Side-chain recognition between a minibinder and a nucleotidyl transferase domain

The target was a polymerase nucleotidyl transferase domain-containing protein, possibly represented here by a single domain. Its binding site combined helical surfaces with a strand and neighbouring loops.

Target sequence: MKFYLNLVAELNPEKILLFGSRIKGTADENSDIDVIVVSNAFATIPFIERMSLILKMIRFPKHIDFICYSPEEFDRLKNKSSVLMDALENGEVVKL

Starting binder, 72 residues: SEEEEAEEARLRRLAEREYEETIDFFRETGQLDNAALFRSVYEEELADEGISSRQIRSMVRMVFAQAKLFHQ

Predicted structure:
């Protein structure tokens, strides 16, 4: 359940948001958990490599989808993406 | 088990299809460097015995979603 503790240790994220059907309370056991990770660690890493990096760094449940942004990208995109707007409105911010 | 092997095969086929769609997107939008990089990443993940077909598919879907957002 506390899969994000390794994320905090490795990436020192400024923000972690949990969202998706599992967070909204409509989930069953096969539902995915969607996770947004905002960290300066991603500022110098091509977005294509970010998910691969996480998969090698952290062992976590199979049904977790990660979306990784630098803080600058997050700020720029949060008003353009319906997924980000939904996550900010209805998601759960992990207390860091 | 036979069910687990069938599910793995199904997820692998979906990942490959979605990967090709993503590569097509990079090529059609003039992002040839990103297409080459993603091919390298995808092949590396396919060779990694510690990564499941579900995780590979998830990676491909997230790369495509982010590619579309960043391209806007």
């Amino acid at each position: 359940m506390k899969f994000y503790l390794n994320l905090v240790a490795e990436l020192n994220p400024e923000k972690i948001l949990l969202f998706g059907s599992r967070i909204k309370g409509t989930a069953d056991e096969n539902s995915d958990i969607d996770v947004i990770v905002v960290s300066n660690a991603f500022a110098t890493i091509p977005f294509i490599e970010r998910m691969s990096l996480i998969l090698k760094m952290i062992r976590f449940p199979k049904h977790i989808d990660f979306i990784c942004y630098s803080p600058e990208e997050f700020d720029r995109l949060k008003n353009k993406s319906s997924v980000l707007m939904d996550a900010l409105e209805n998601g759960e911010v992990v207390k860091l | 088990s036979e069910e687990e092997e069938a599910e793995e095969a199904r997820l692998r086929r979906l990942a490959e299809r979605e990967y090709e769609e993503t590569i097509d997107f990079f090529r059609e939008t003039g992002q040839l460097d990103n297409a080459a990089l993603f091919r390298s990443v995808y092949e590396e993940e396919l060779a990694d015995e510690g990564i499941s077909s579900r995780q590979i598919r998830s990676m491909v879907r997230m790369v495509f979603a982010q590619a579309k957002l960043f391209h806007q």

All structures and effects on binding described here were computed, and are best read as plausible estimates rather than measurements.

The binder's first two helices met the target around F47 and I48, while its third crossed M51, L55 and the strand from D65 to Y69. Each round was made from, and compared with, the best design so far, called the reference. Substitutions always refer to the binder.

In round 1, the L69F and F70V substitutions greatly reduced predicted affinity. On the third helix, L69 had rested against target S81, and F70 against target F47, Y69, E73 and L77. The variant could not be placed reliably. Valine was probably too small for that largely hydrophobic patch, although the pair did not isolate its effect.

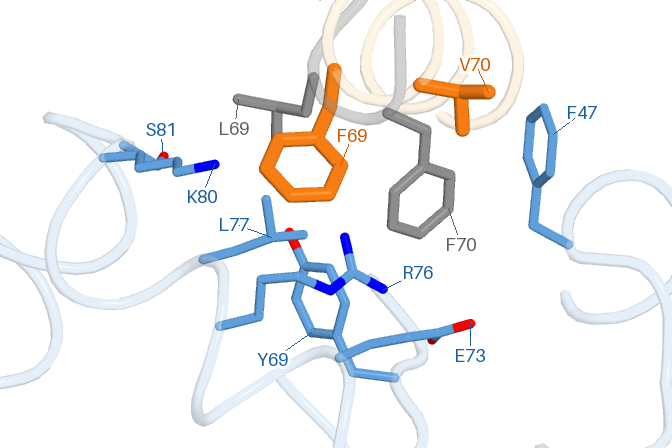
L69F and F70V overlaid on the earlier pose near target F47, Y69, L77 and S81, with old side chains gray, new ones orange and target residues blue. Throughout, dashed lines are the polar contacts of just the one model drawn; a bond that most other predictions lack is treated as absent in the text.

Once S58A and V63A were introduced in round 2, the modelled interaction weakened sharply. Both trimmed the third helix: S58 had hydrogen-bonded to target D65, and V63 had covered target I48. The alanines merely grazed the target, and a new salt bridge from binder R61 to target D32 evidently did not compensate.

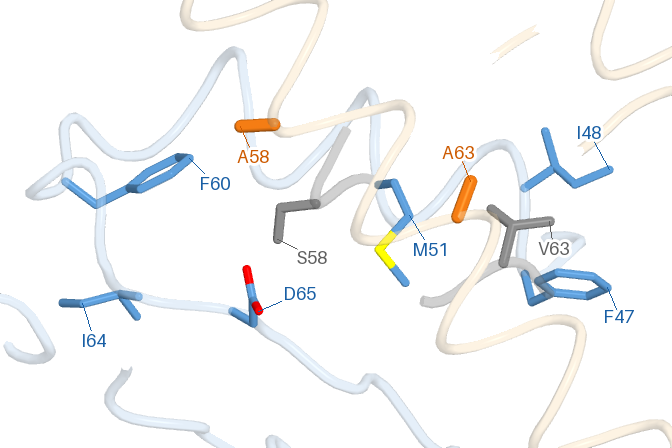
S58A and V63A near target F47, I48, M51 and D65.

Round 3, with F26Y and Q55I, gave what was likely a far poorer binder. On the first helix, F26 had contacted target F47 and I48, whereas tyrosine kept only I48. On the third, isoleucine lost most of glutamine's contact with target L55. Binder Q66 also lost its hydrogen bond to the backbone of target C68. Either substitution could have been responsible.

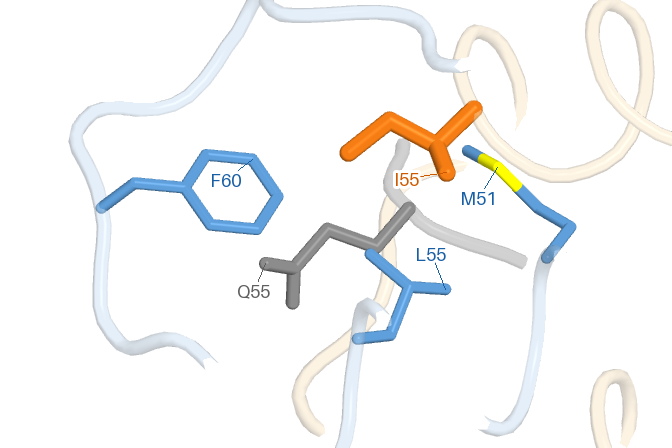
Q55I near target M51, L55 and F60.

Under R54K and A67K, in round 4, predicted binding was much worse. R54 had lain against target K62 and H63, and A67 against target F47. No dependable binding geometry emerged. A long, charged lysine beside the F47 ring seemed the likelier cause, but was not tested alone.

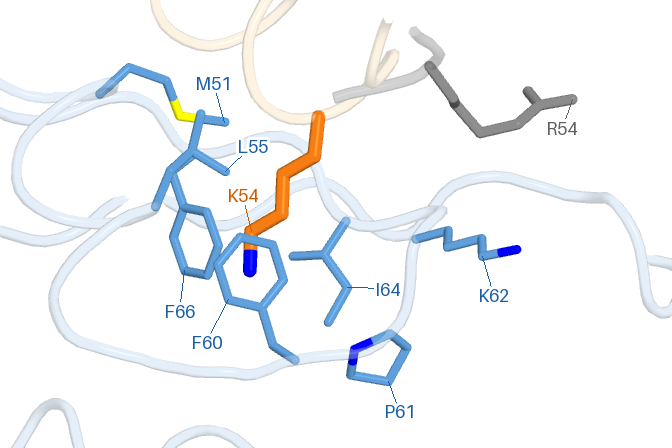
R54K overlaid on the earlier pose near target F60, P61 and K62.

In round 5, L37N and Q55H strongly lowered predicted affinity. From the second helix, L37 had spanned target P46, I48 and E49; the polar asparagine reached only I48, and histidine scarcely met target L55. The binder shifted, breaking the salt bridge between its E44 and target K56. Reduced nonpolar contact at either position may have loosened it.

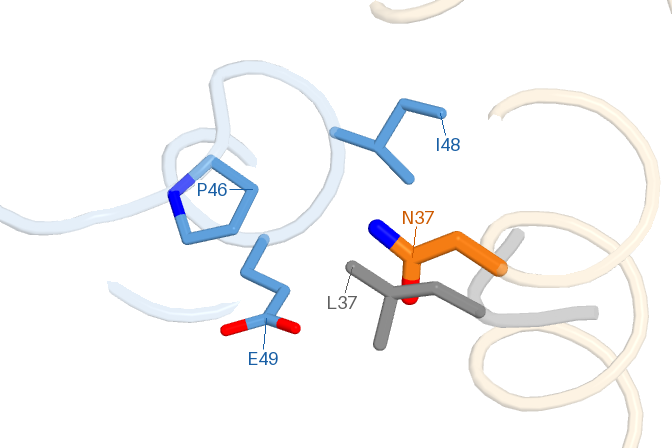
L37N near target P46, I48 and E49.

With F38I and Q55M in round 6, the computed interaction became far weaker. F38, on the second helix, had helped enclose target I48, and Q55 had adjoined target L55. The variant's placement was too uncertain to interpret. Every replacement of Q55 had a partner substitution, so its own importance remained unresolved.

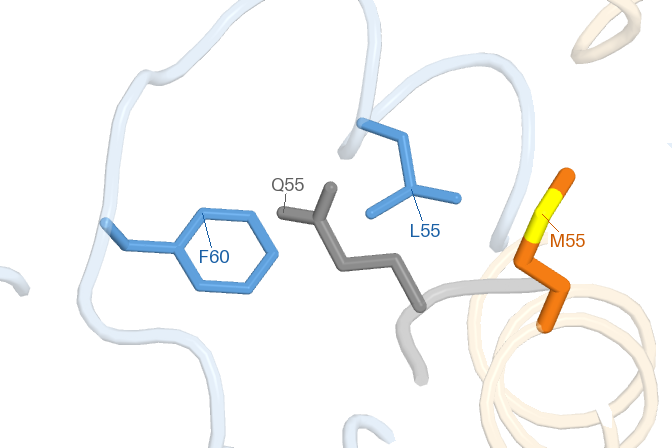
Q55M overlaid on the earlier pose near target L55 and F60.

L69F alone, in round 7, made a likely poorer binder. The larger ring contacted target V83 in place of S81, apparently a less favorable fit. This loss was milder than in round 1, suggesting that F70V had done additional harm there.

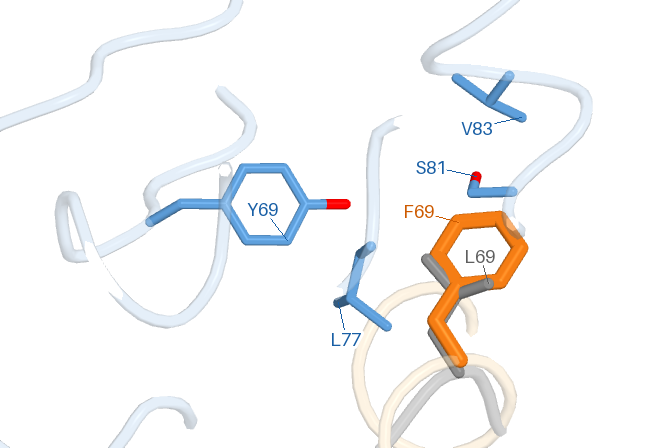
L69F near target L77, S81 and V83.

Under R61Y and F70L, in round 8, binding was expected to be much worse. R61 had only brushed target D32 and D65, and tyrosine found no lasting partner. Leucine at 70 retained target F47 and L77 but lost Y69 and E73. Incomplete coverage of this patch was a plausible cause, though removing a positive charge near the aspartates could also have mattered.

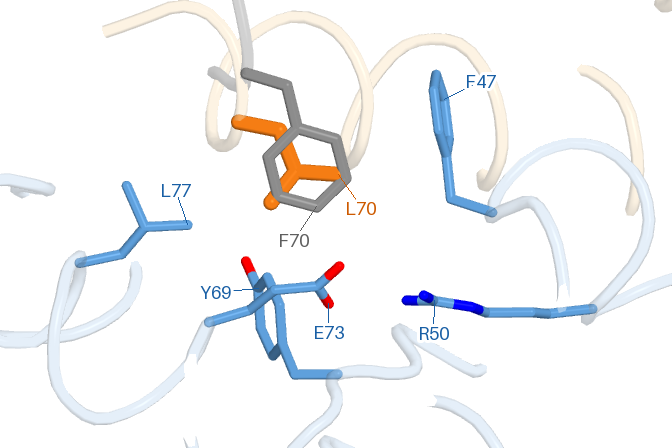
F70L near target F47, Y69, E73 and L77.

The R54E substitution in round 9 was roughly neutral for predicted affinity and was not kept. Glutamate gave up target K62 and hardly reached H63. The hydrogen bond from binder S58 to target D65 disappeared, while binder V63 and Q66 gained contact with target M51. Tolerance of a charge reversal suggested that arginine was dispensable here.

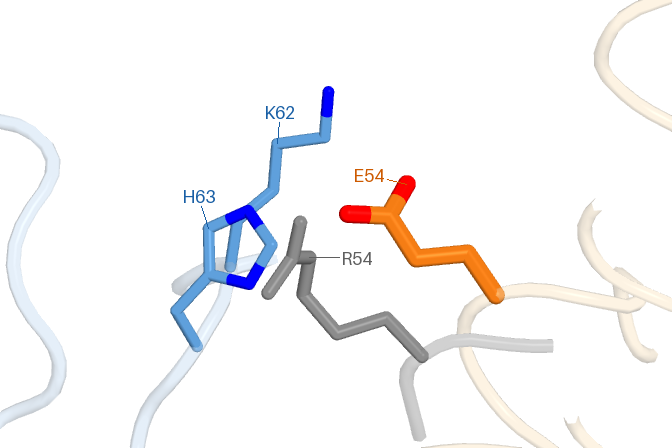
R54E near target K62 and H63.

Once L37Y was introduced in round 10, the modelled interaction weakened markedly. Tyrosine still met target I48 and E49 but lost P46. Together with the asparagine variant, this suggested that the position suited leucine's particular size and nonpolar shape.

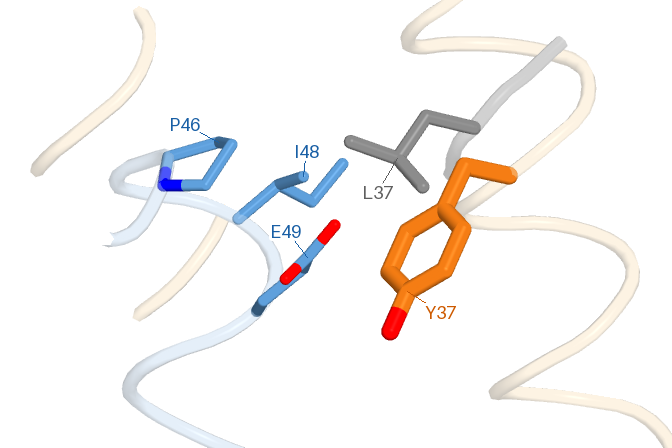
L37Y near target P46, I48 and E49.

F26Q, in round 11, yielded what was probably a much poorer binder. It replaced the ring lying against target F47 and I48 with a flexible amide, and no convincing complex was obtained. These greasy target side chains appeared to need a nonpolar partner.

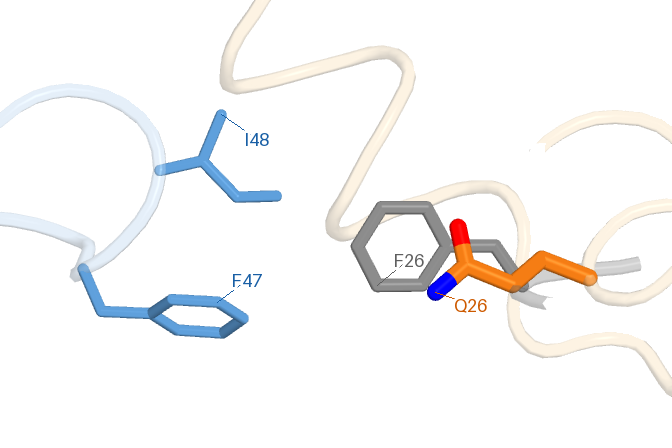
F26Q overlaid on the earlier pose near target F47 and I48.

Under Q66H, in round 12, predicted binding was worse. Histidine preserved the hydrogen bond to the backbone of target C68 and the contact with F47, but exchanged I67 for Y69. Binder F70 meanwhile lost target Y69, so the rigid ring may have intruded on its neighbour's space.

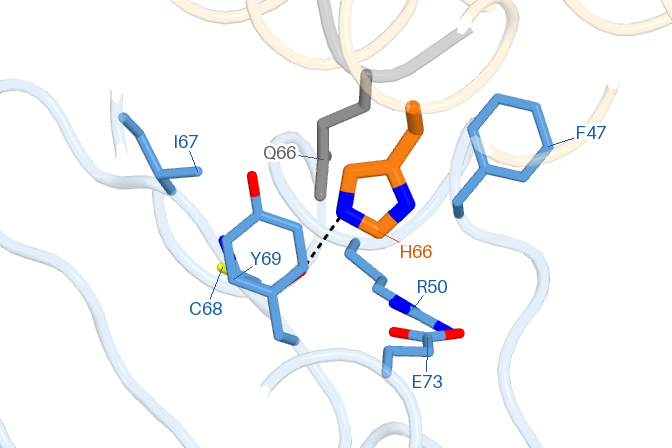
Q66H near target F47, I67, C68 and Y69.

In round 13, G50R and M59W enhanced predicted affinity, and this variant became the reference. Like methionine, tryptophan on the third helix lay against target M51 and S52, but it added a hydrogen bond to the backbone of target I48, as an indole NH can. In the preceding loop, G50 had made no consistent contact; arginine now leaned on target R59 despite their like charges. Binder S58 also gained a hydrogen bond to target H63. Tryptophan offered the readier explanation, but neither substitution was tested separately.

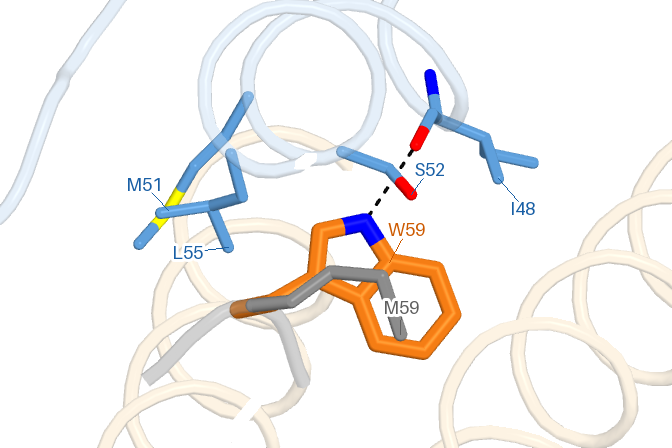
M59W near target I48, M51, S52 and L55.

When F26N was introduced in round 14, the computed interaction weakened severely. Asparagine held neither target F47 nor I48, the binder moved, and its A67 also left F47. As with glutamine, an amide seemed unable to replace the hydrophobic ring.

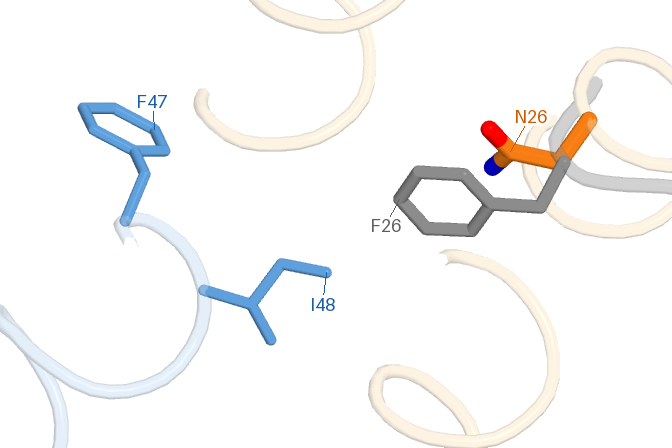
F26N near target F47 and I48.

E45L, in round 15, was likely on par with the reference and was not retained. On the second helix, glutamate's hydrogen bond to target S52 gave way to simple packing by leucine, and binder S58 lost its bond to target H63. Polar and nonpolar contact with S52 thus appeared similarly acceptable.

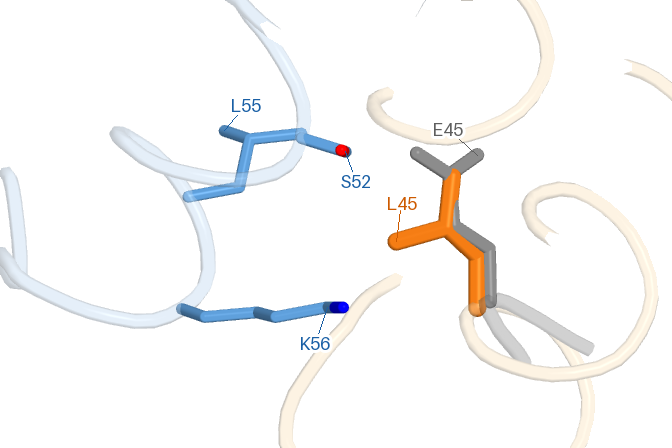
E45L near target S52, L55 and K56.

Under M62I, in round 16, predicted binding was better, and the variant became the reference. In the previous reference, M62 on the third helix had packed against target M51; isoleucine kept that contact and added target D65. Its branched, less flexible side chain may have fitted more snugly between the target's helix and strand.

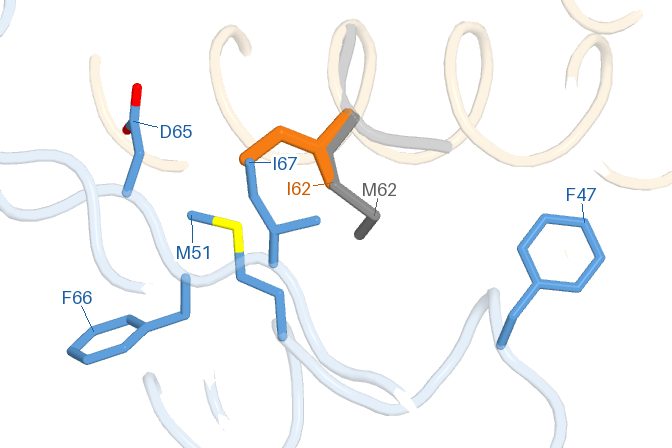
M62I near target M51, D65 and F66.

In round 17, F26W and W59R greatly reduced predicted affinity. Tryptophan at 26 still contacted target F47 and I48. Arginine at 59 met target M51 and L55 but lost S52 and the hydrogen bond to the I48 backbone. That loss, with a charge placed among nonpolar residues, could explain the result, although the extra bulk at 26 could not be excluded.

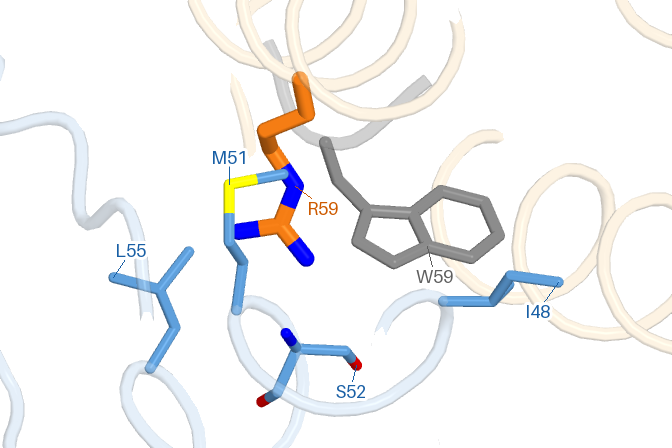
W59R near target I48, M51, S52 and L55.

Once V41T was introduced in round 18, the modelled interaction persisted essentially unaltered, and the reference stood. Both similarly shaped side chains on the second helix only skimmed target I48, E49 and S52, so the hydroxyl probably had little to gain or disturb.

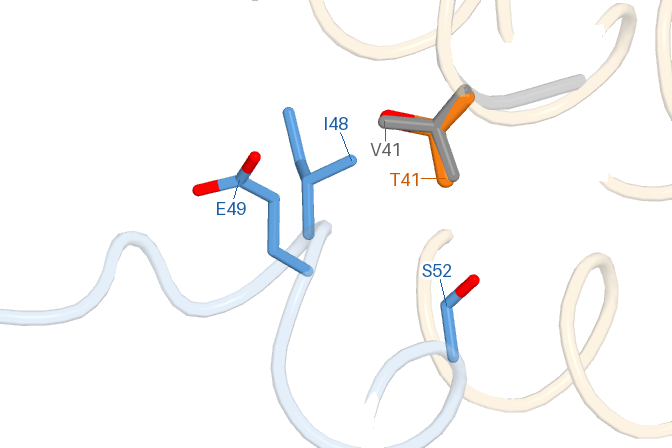
V41T near target I48, E49 and S52.

The best design overall carried G50R, M59W and M62I. It had a confidently modelled interface and was predicted to bind far better than the starting binder.

Final binder sequence: SEEEEAEEARLRRLAEREYEETIDFFRETGQLDNAALFRSVYEEELADERISSRQIRSWVRIVFAQAKLFHQ

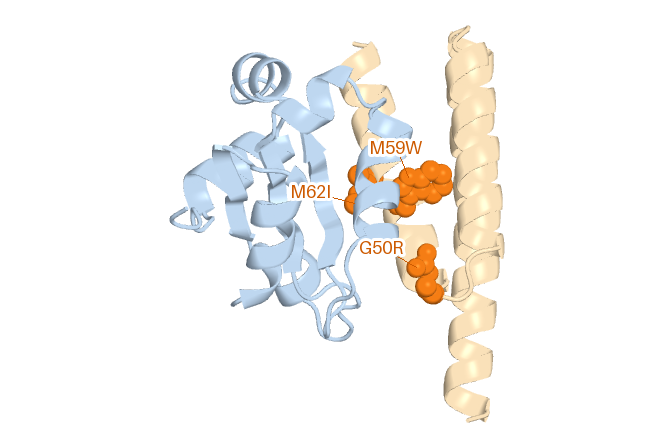
The final complex, with the target pale blue, the binder pale orange and side chains differing from the start shown as orange spheres.

Against this target, the predictions favored close nonpolar coverage of F47 and I48. The best evidence was for phenylalanine at binder position 26 and leucine at 37; paired substitutions also supported keeping F38, V63, a small residue at 67, and F70 against target Y69 and L77. Around target M51, they favored isoleucine at 62 and, in company with R50, tryptophan at 59 bonded to the target backbone. Glutamine at 66 was preferred to histidine beside the target strand, and leucine at 69 to phenylalanine. Binder positions 41, 45 and 54 tolerated the replacements tried. The changes to avoid were amides at 26, an aromatic ring at 37 and, less certainly, smaller side chains at 63 or 70 and positive charges at 59 or 67.